# Shaping a minibinder against a CxC5-like protein

A tryptophan sits on a helix of the target, beside a run of hydrophobic side chains, with acidic loops elsewhere in the site. The target is the CxC5 like cysteine cluster associated with KDZ domain-containing protein from Hebeloma cylindrosporum, possibly just one domain of it. All structures here are models, and every effect on binding is predicted from them rather than measured.

Target sequence: MATTFEILRQAAIAQANTISPSFHQDIVALLKDKYLNRAELDLIRDYLRAVTWISDLNAYIAMKDKETNFQHCVRCHCLFSKQYGDGPNDCIIPHVFDADDYEHWGDGVRYSSRCCGGKATIVEETPGNLDFKDLRHLGRCFVGRHTGSVEEAGYNGVNIRPCELKDGECEAEGLDEDEEPIFL

Starting binder: NKRRILLLQIAIGVTIVRIVRLEVIFEHSGGDEATERRIQRQLRRDMRRLERLERQLEEAIRRD

Structure prediction before any mutation:
């Protein structure tokens, strides 16, 4: 825990050193841009919720003063509780793509997902260099509430998979939409 | 490139807050070993994400 704190401290210092005085004005300008895409909007909404959580003293006190009854989400395999992750957009499952299932589309490549047939187009300025922004353009396969009910999970054997039990405990890790492209 | 730098800075902020929330949850978890192991796995995942985003931001700033 001390190691995690120091890592967070250094990350916060690094971020503070790179953020301009106009940071929030730039966010507002981005929100007003008529070409704002859904992935950008989702990220900004996540940020605004995060800032709101930090500033909400009652939520902070509730976390510190009460035992939190944590549950395991059987869809994305994250922990959640009434105080943490109980929102309508907190369970996020990214698409999974086949690197060989694509077509040329305008100035880019259009991939088809293995999970649901959803499509995403990547416009390449530097071939083969994908980052989190491009992964966000690949889209989210599912967005909803976390669940402890296997009947609500929607298992498809691809990007929504059942628990992987070891000694009665789930060891599964969910897919991370911000990692390298999820190709099978 | 200016738009990408802004989005990376936002994503880093979101990730830091997620890690802070997990640290608070860990301190209040009540000592259940299964819950604590899952929180630690989730913390490691978010720490790797933070490191990745910071590399991407550093690279984006160099290109500017």
């Amino acid at each position: 825990m001390a190691t995690t704190f120091e890592i967070l401290r250094q990350a916060a210092i690094a971020q503070a050193n790179t953020i301009s005085p106009s940071f929030h004005q730039d966010i507002v300008a981005l929100l007003k841009d008529k070409y704002l895409n859904r992935a950008e909007l989702d990220l900004i909404r996540d940020y605004l919720r995060a800032v709101t959580w930090i500033s909400d003293l009652n939520a902070y006190i509730a976390m510190k003063d009460k035992e939190t009854n944590f549950q395991h989400c059987v869809r994305c395999h994250c922990l959640f509780s009434k105080q943490y992750g109980d929102g309508p957009n907190d369970c996020i499952i990214p698409h999974v793509f086949d690197a060989d299932d694509y077509e040329h589309w305008g100035d880019g490549v259009r991939y088809s997902s293995r999970c649901c047939g959803g499509k995403a187009t990547i416009v390449e300025e530097t071939p083969g260099n994908l980052d989190f922004k491009d992964l966000r353009h690949l889209g989210r396969c599912f967005v909803g509430r976390h669940t402890g009910s296997v009947e609500e999970a929607g298992y498809n054997g691809v990007n929504i998979r059942p628990c992987e039990l070891k000694d009665g405990e789930c060891e599964a890790e969910g897919l991370d939409e911000d990692e390298e492209p999820i190709f099978l | 490139n200016k738009r990408r730098i802004l989005l990376l800075q936002i994503a880093i902020g979101v990730t830091i807050v997620r890690i802070v929330r997990l640290e608070v949850i860990f301190e209040h978890s009540g000592g259940d070993e299964a819950t604590e192991r899952r929180i630690q796995r989730q913390l490691r995942r978010d720490m790797r994400r933070l490191e990745r985003l910071e590399r991407q931001l550093e690279e984006a700033i160099r290109r500017d």

The binder has 64 residues and two helices. The first lies along the target's F23, L43, Y47 and W53, while the second brings arginines to its acidic loops. Every change is made in the binder, and each mutant is compared with the working design, the best so far.

## Mutant 1

Q: Does I16Q reduce the binder's affinity for the target?

A: No, predicted affinity increases. In the first helix, I16 rests against the target's L8 and A11, whereas glutamine finds no steady partner. The binder shifts, bringing its V20 to the target's A11 and its E27 to T3 and T4, while its Q9 loses hydrogen bonds. The benefit may come from this new seating. I16Q enters the working design.

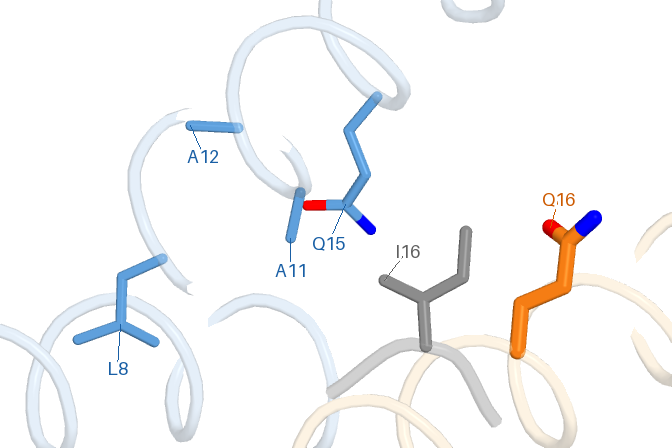
I16Q near target L8, A11 and Q15, with the old side chain gray, the new one orange and target residues blue. Here and below, any dashes link polar atoms that lie close in one sampled model; a bond that most other predictions lack is treated as absent in the text.

## Mutant 2

Q: How would I25L+R45M change the binder's engagement with the target?

A: Modelled engagement stays about the same. Late in the first helix, leucine keeps isoleucine's contacts with the target's F70 and Y84. In the second, methionine lies against the target's E173 instead of hydrogen bonding to its backbone. Both positions keep their partners, which may explain the tie. Neither change is kept.

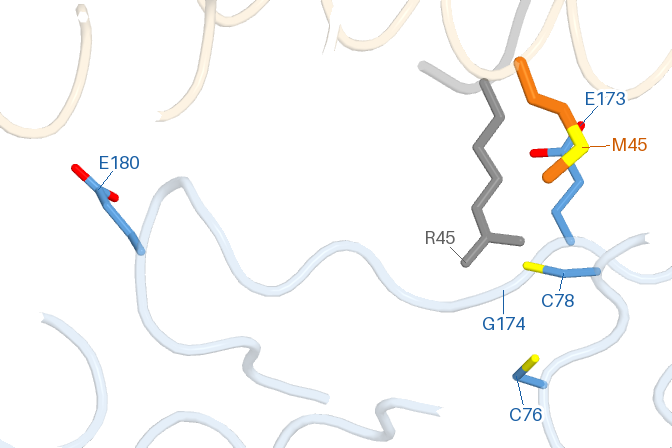
R45M with target C78, E173, G174 and E180.

## Mutant 3

Q: Does I10L+R21Q disrupt the binder's association with the target?

A: No, association is predicted to improve. Leucine occupies the same hydrophobic patch as isoleucine, formed by the target's F23, I27, L43, I44 and Y47. Further along the first helix, Q21 retains arginine's contacts with the target's W53 and Y84 and adds M63. Better shape fit or the removal of charge beside aromatic rings could help, but the credit cannot be divided. Both changes are kept.

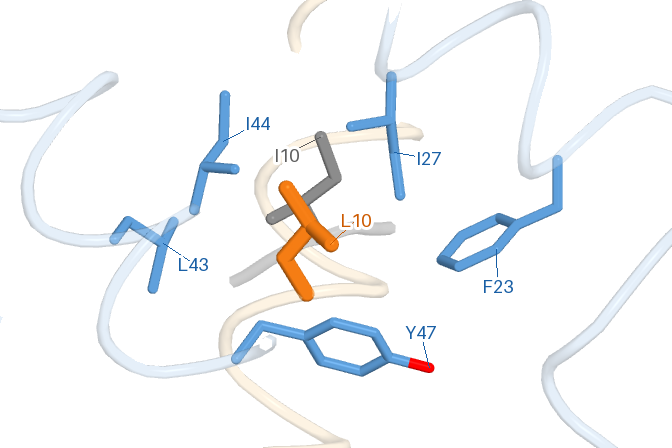
I10L among target F23, I27, L43, I44 and Y47.

## Mutant 4

Q: What is the effect of L10I+R52K on binding?

A: Negative, as predicted. The restored isoleucine touches the same target residues as leucine. In the second helix, lysine trades arginine's salt bridges with the target's D176 and D178 for a bridge to E180. Isoleucine's branching near the backbone may fit less well, or lysine may pair less effectively. The working design stands.

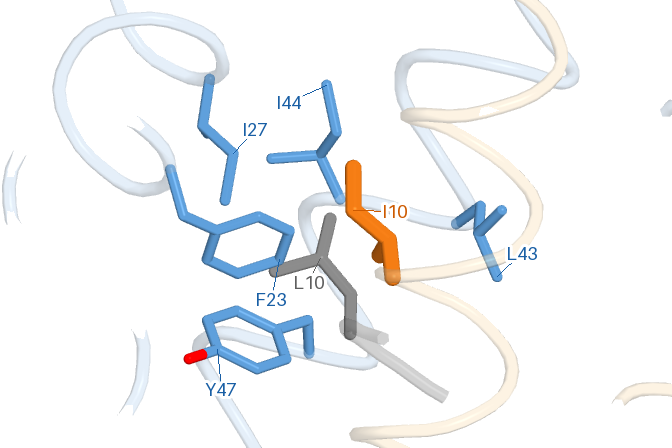
L10I among target F23, I27, L43, I44 and Y47.

## Mutant 5

Q: Does L7E reduce the binder's affinity for the target?

A: Yes, computed affinity decreases. Early in the first helix, L7 lies against the target's E40 and L43. Glutamate still touches both, but places a negative charge beside E40 and offers L43 less hydrophobic surface. That mismatch plausibly contributes in this setting, and L7 stays.

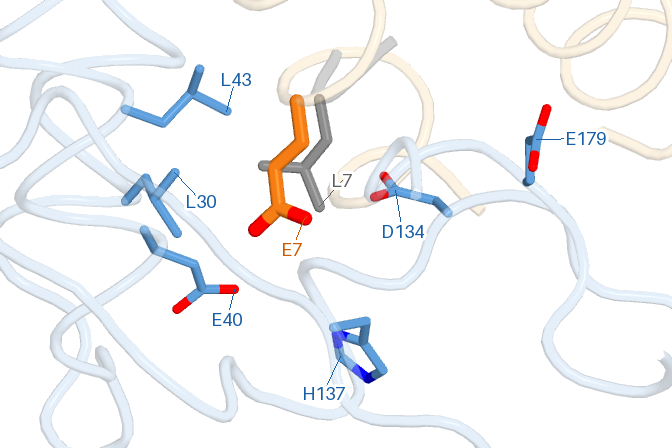
L7E with target L30, E40 and L43.

## Mutant 6

Q: How would L7F+E23Y change the binder's engagement with the target?

A: It weakens predicted engagement. Phenylalanine reaches the target's L30 and I44 as well as E40 and L43, while tyrosine loses E23's contact with the target's I7. The binder's L6 also leaves the target's I27, perhaps displaced by the neighbouring ring. Either change could be responsible, and both are dropped.

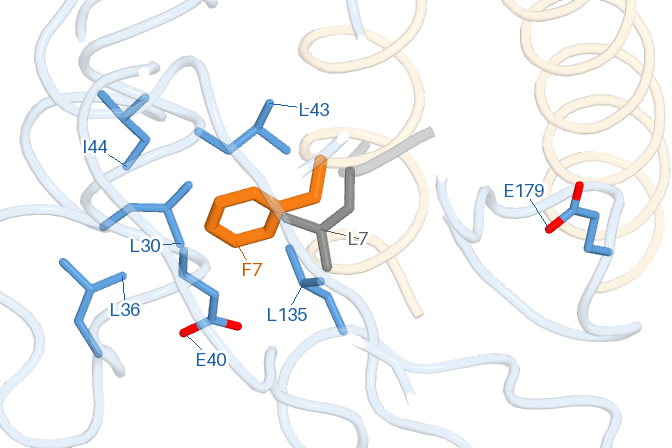
L7F with target L30, E40, L43 and I44.

## Mutant 7

Q: Does I25M disrupt the binder's association with the target?

A: No, the model favors association. Methionine keeps the target's F70 and Y84 and exchanges M63 for L79, on a strand. Its long, flexible side chain probably suits this spread of hydrophobic groups. The binder also shifts, bringing its L8 and A11 against the target's F132, so the gain need not be entirely local. I25M is carried forward.

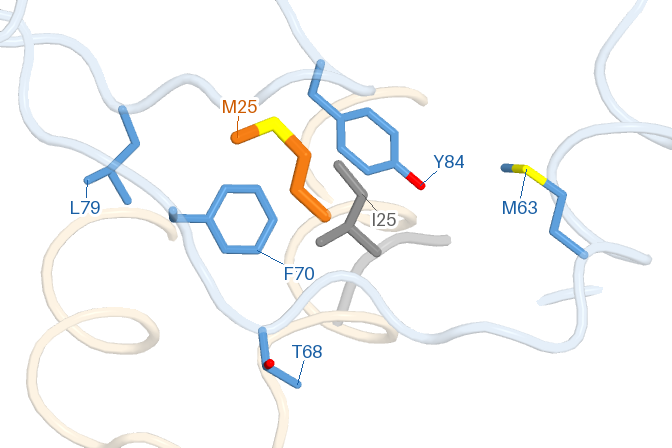
I25M with target M63, F70, L79 and Y84.

## Mutant 8

Q: What does Q21N+R37Q do to binding?

A: Negative, by prediction. Q21 leans on the target's W53, but the shorter asparagine only grazes W53 and Y84. In the second helix, Q37 loses arginine's salt bridge with the target's E169. The binder's V20 also leaves the target's I54 and L57. Lost reach or lost charge could explain the decline, and neither change is kept.

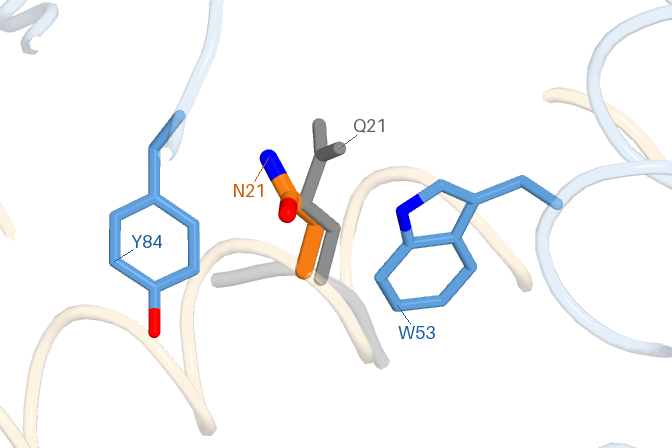
Q21N beside target W53 and Y84.

## Mutant 9

Q: Does L6F reduce the binder's affinity for the target?

A: No, predicted affinity seems steady. Near the start of the first helix, phenylalanine meets the same target residues as leucine: F23, D26, I27 and L30. This surface apparently accommodates a ring without rewarding it. The working design retains L6.

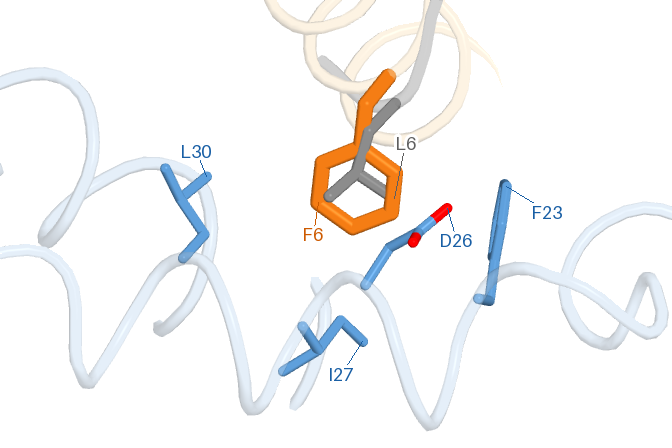
L6F against target F23, D26, I27 and L30.

## Mutant 10

Q: How would V14F+M25V change the binder's engagement with the target?

A: It greatly weakens modelled engagement. Midway along the first helix, V14 touches the target's D46 and Y47, but phenylalanine keeps only D46. V25 holds the target's F70 while losing L79 and Y84, and the binder's V24 and H28 lose Y84 too. One side chain may be too bulky and the other too short, though their shares are unknown. Both are discarded.

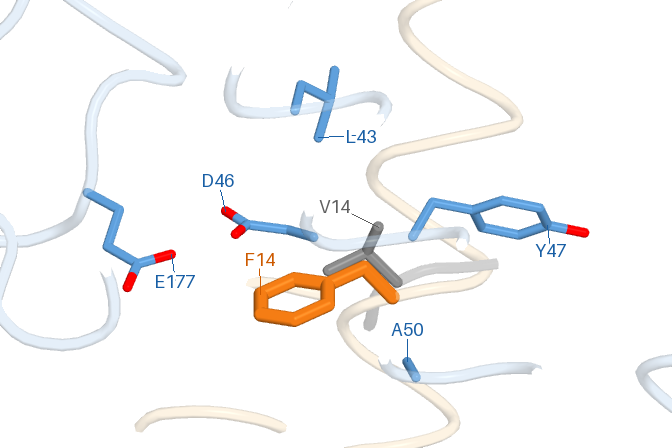
V14F near target L43, D46, Y47 and A50.

## Mutant 11

Q: Does E27M+R38K disrupt the binder's association with the target?

A: No, computed association is essentially unaffected. E27 merely brushes the target's T4, whereas methionine settles against I7. In the second helix, lysine keeps the target's L79 but loses arginine's hydrogen bonds to H72 and the backbones of H77 and C170. The changes may offset each other, or both may matter little. The working design stands.

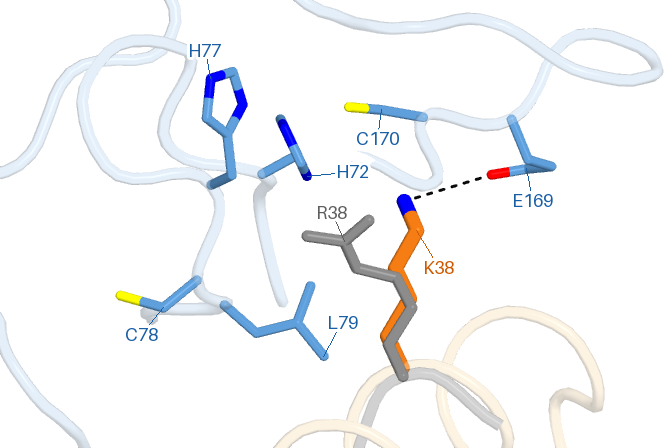
R38K with target H72, H77, L79 and C170.

## Mutant 12

Q: What is the effect of L7E+R38G on binding?

A: Neutral, in the prediction. E7 again sits near the like charge of the target's E40, and glycine gives up R38's hydrogen bonds and most of its contact with L79. The binder's R3 and Q42 gain hydrogen bonds to the target's backbone at Y35 and L79, respectively. These might compensate, but the contacts do not settle why E7 is tolerated here, unlike in mutant 5. Neither change is kept.

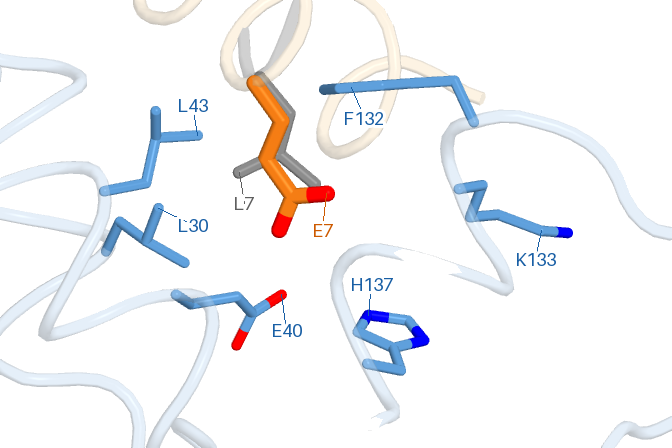
L7E with target L30, E40, L43 and F132.

## Mutant 13

Q: Does V24L+R45K reduce the binder's affinity for the target?

A: No, expected affinity holds about level. V24 touches the target's Y84, and the longer leucine adds I7 and W53. K45 preserves arginine's hydrogen bond to the backbone of the target's G174 but loses the salt bridge with D176. Extra hydrophobic contact may balance that loss. The working design is unchanged.

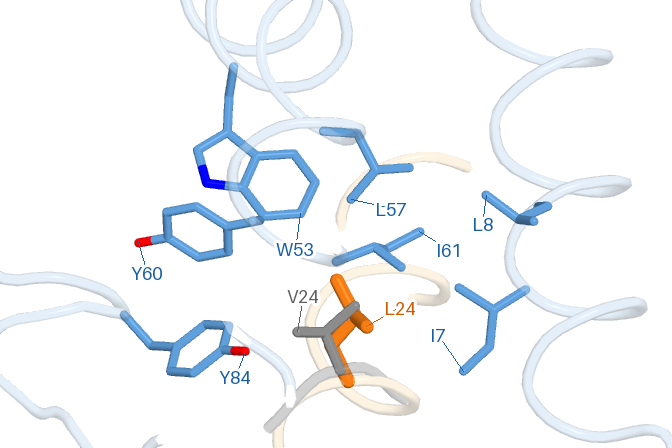
V24L with target I7, W53 and Y84.

## Mutant 14

Q: How would L7I+R38K change the binder's engagement with the target?

A: It leaves predicted engagement much as before. Isoleucine preserves leucine's contacts with the target's E40 and L43. This time K38 keeps the target's H72 and L79 and forms a salt bridge with E169, while losing the backbone hydrogen bonds. Both changes conserve the side chain's character, which may explain the tie. Neither is adopted.

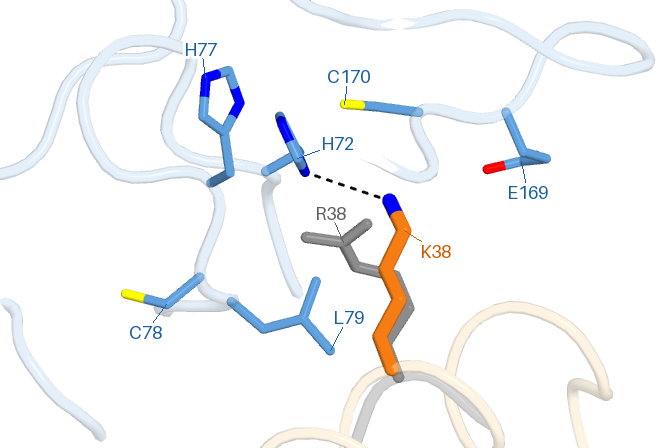
R38K with target H72, L79, E169 and C170.

## Mutant 15

Q: Does R4Y+Q9K disrupt the binder's association with the target?

A: No, modelled association is promoted. At the start of the first helix, tyrosine replaces R4's salt bridge to the target's D131 with contacts to K133 and F183. K9 touches the target's F23, as glutamine does. The binder's L7, L8 and A11 also meet F183, the latter two leaving F132. This hydrophobic cluster plausibly helps, although neither change is tested alone. Both are kept.

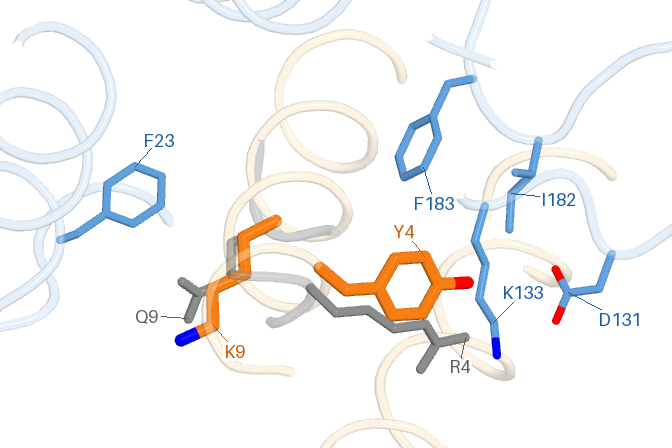
R4Y+Q9K with target F23, D131, K133 and F183.

## What the predictions favor

Mutant 15 is the best design overall. It carries R4Y+Q9K+I10L+I16Q+R21Q+I25M and is predicted to bind far better than the start, with a confidently modelled interface.

Final binder: NKRYILLLKLAIGVTQVRIVQLEVMFEHSGGDEATERRIQRQLRRDMRRLERLERQLEEAIRRD

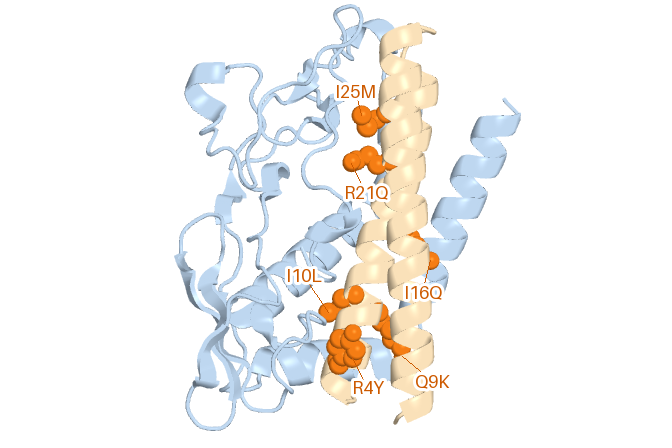
The final complex, with the target pale blue, the binder pale orange and side chains that differ from the start as orange spheres.

The predictions favor a first helix with a well-fitted hydrophobic face. Binder L6 and L10 cover the patch around the target's F23 and I27, compact V14 meets Y47, and V17 and Q21 meet W53. At one end, binder Y4, L7, L8 and A11 gather around the target's F183. At the other, flexible M25 spans its F70, L79 and Y84. Binder position 16 does better with polar glutamine, which finally hydrogen bonds to the target's N17. Only I16Q and I25M show their benefit in isolation.

The second helix offers R45, R48, R49 and R52 to the target's acidic tail, although mutants replacing R38 or R45 fare about as well as the working design.

The models caution most against combining a ring at binder position 14 with a short side chain at 25. L10I+R52K, L7F+E23Y and Q21N+R37Q are also disfavored as pairs. Glutamate at binder position 7, beside the target's E40, is a risk that depends on context, and an aliphatic side chain is the safer predicted choice.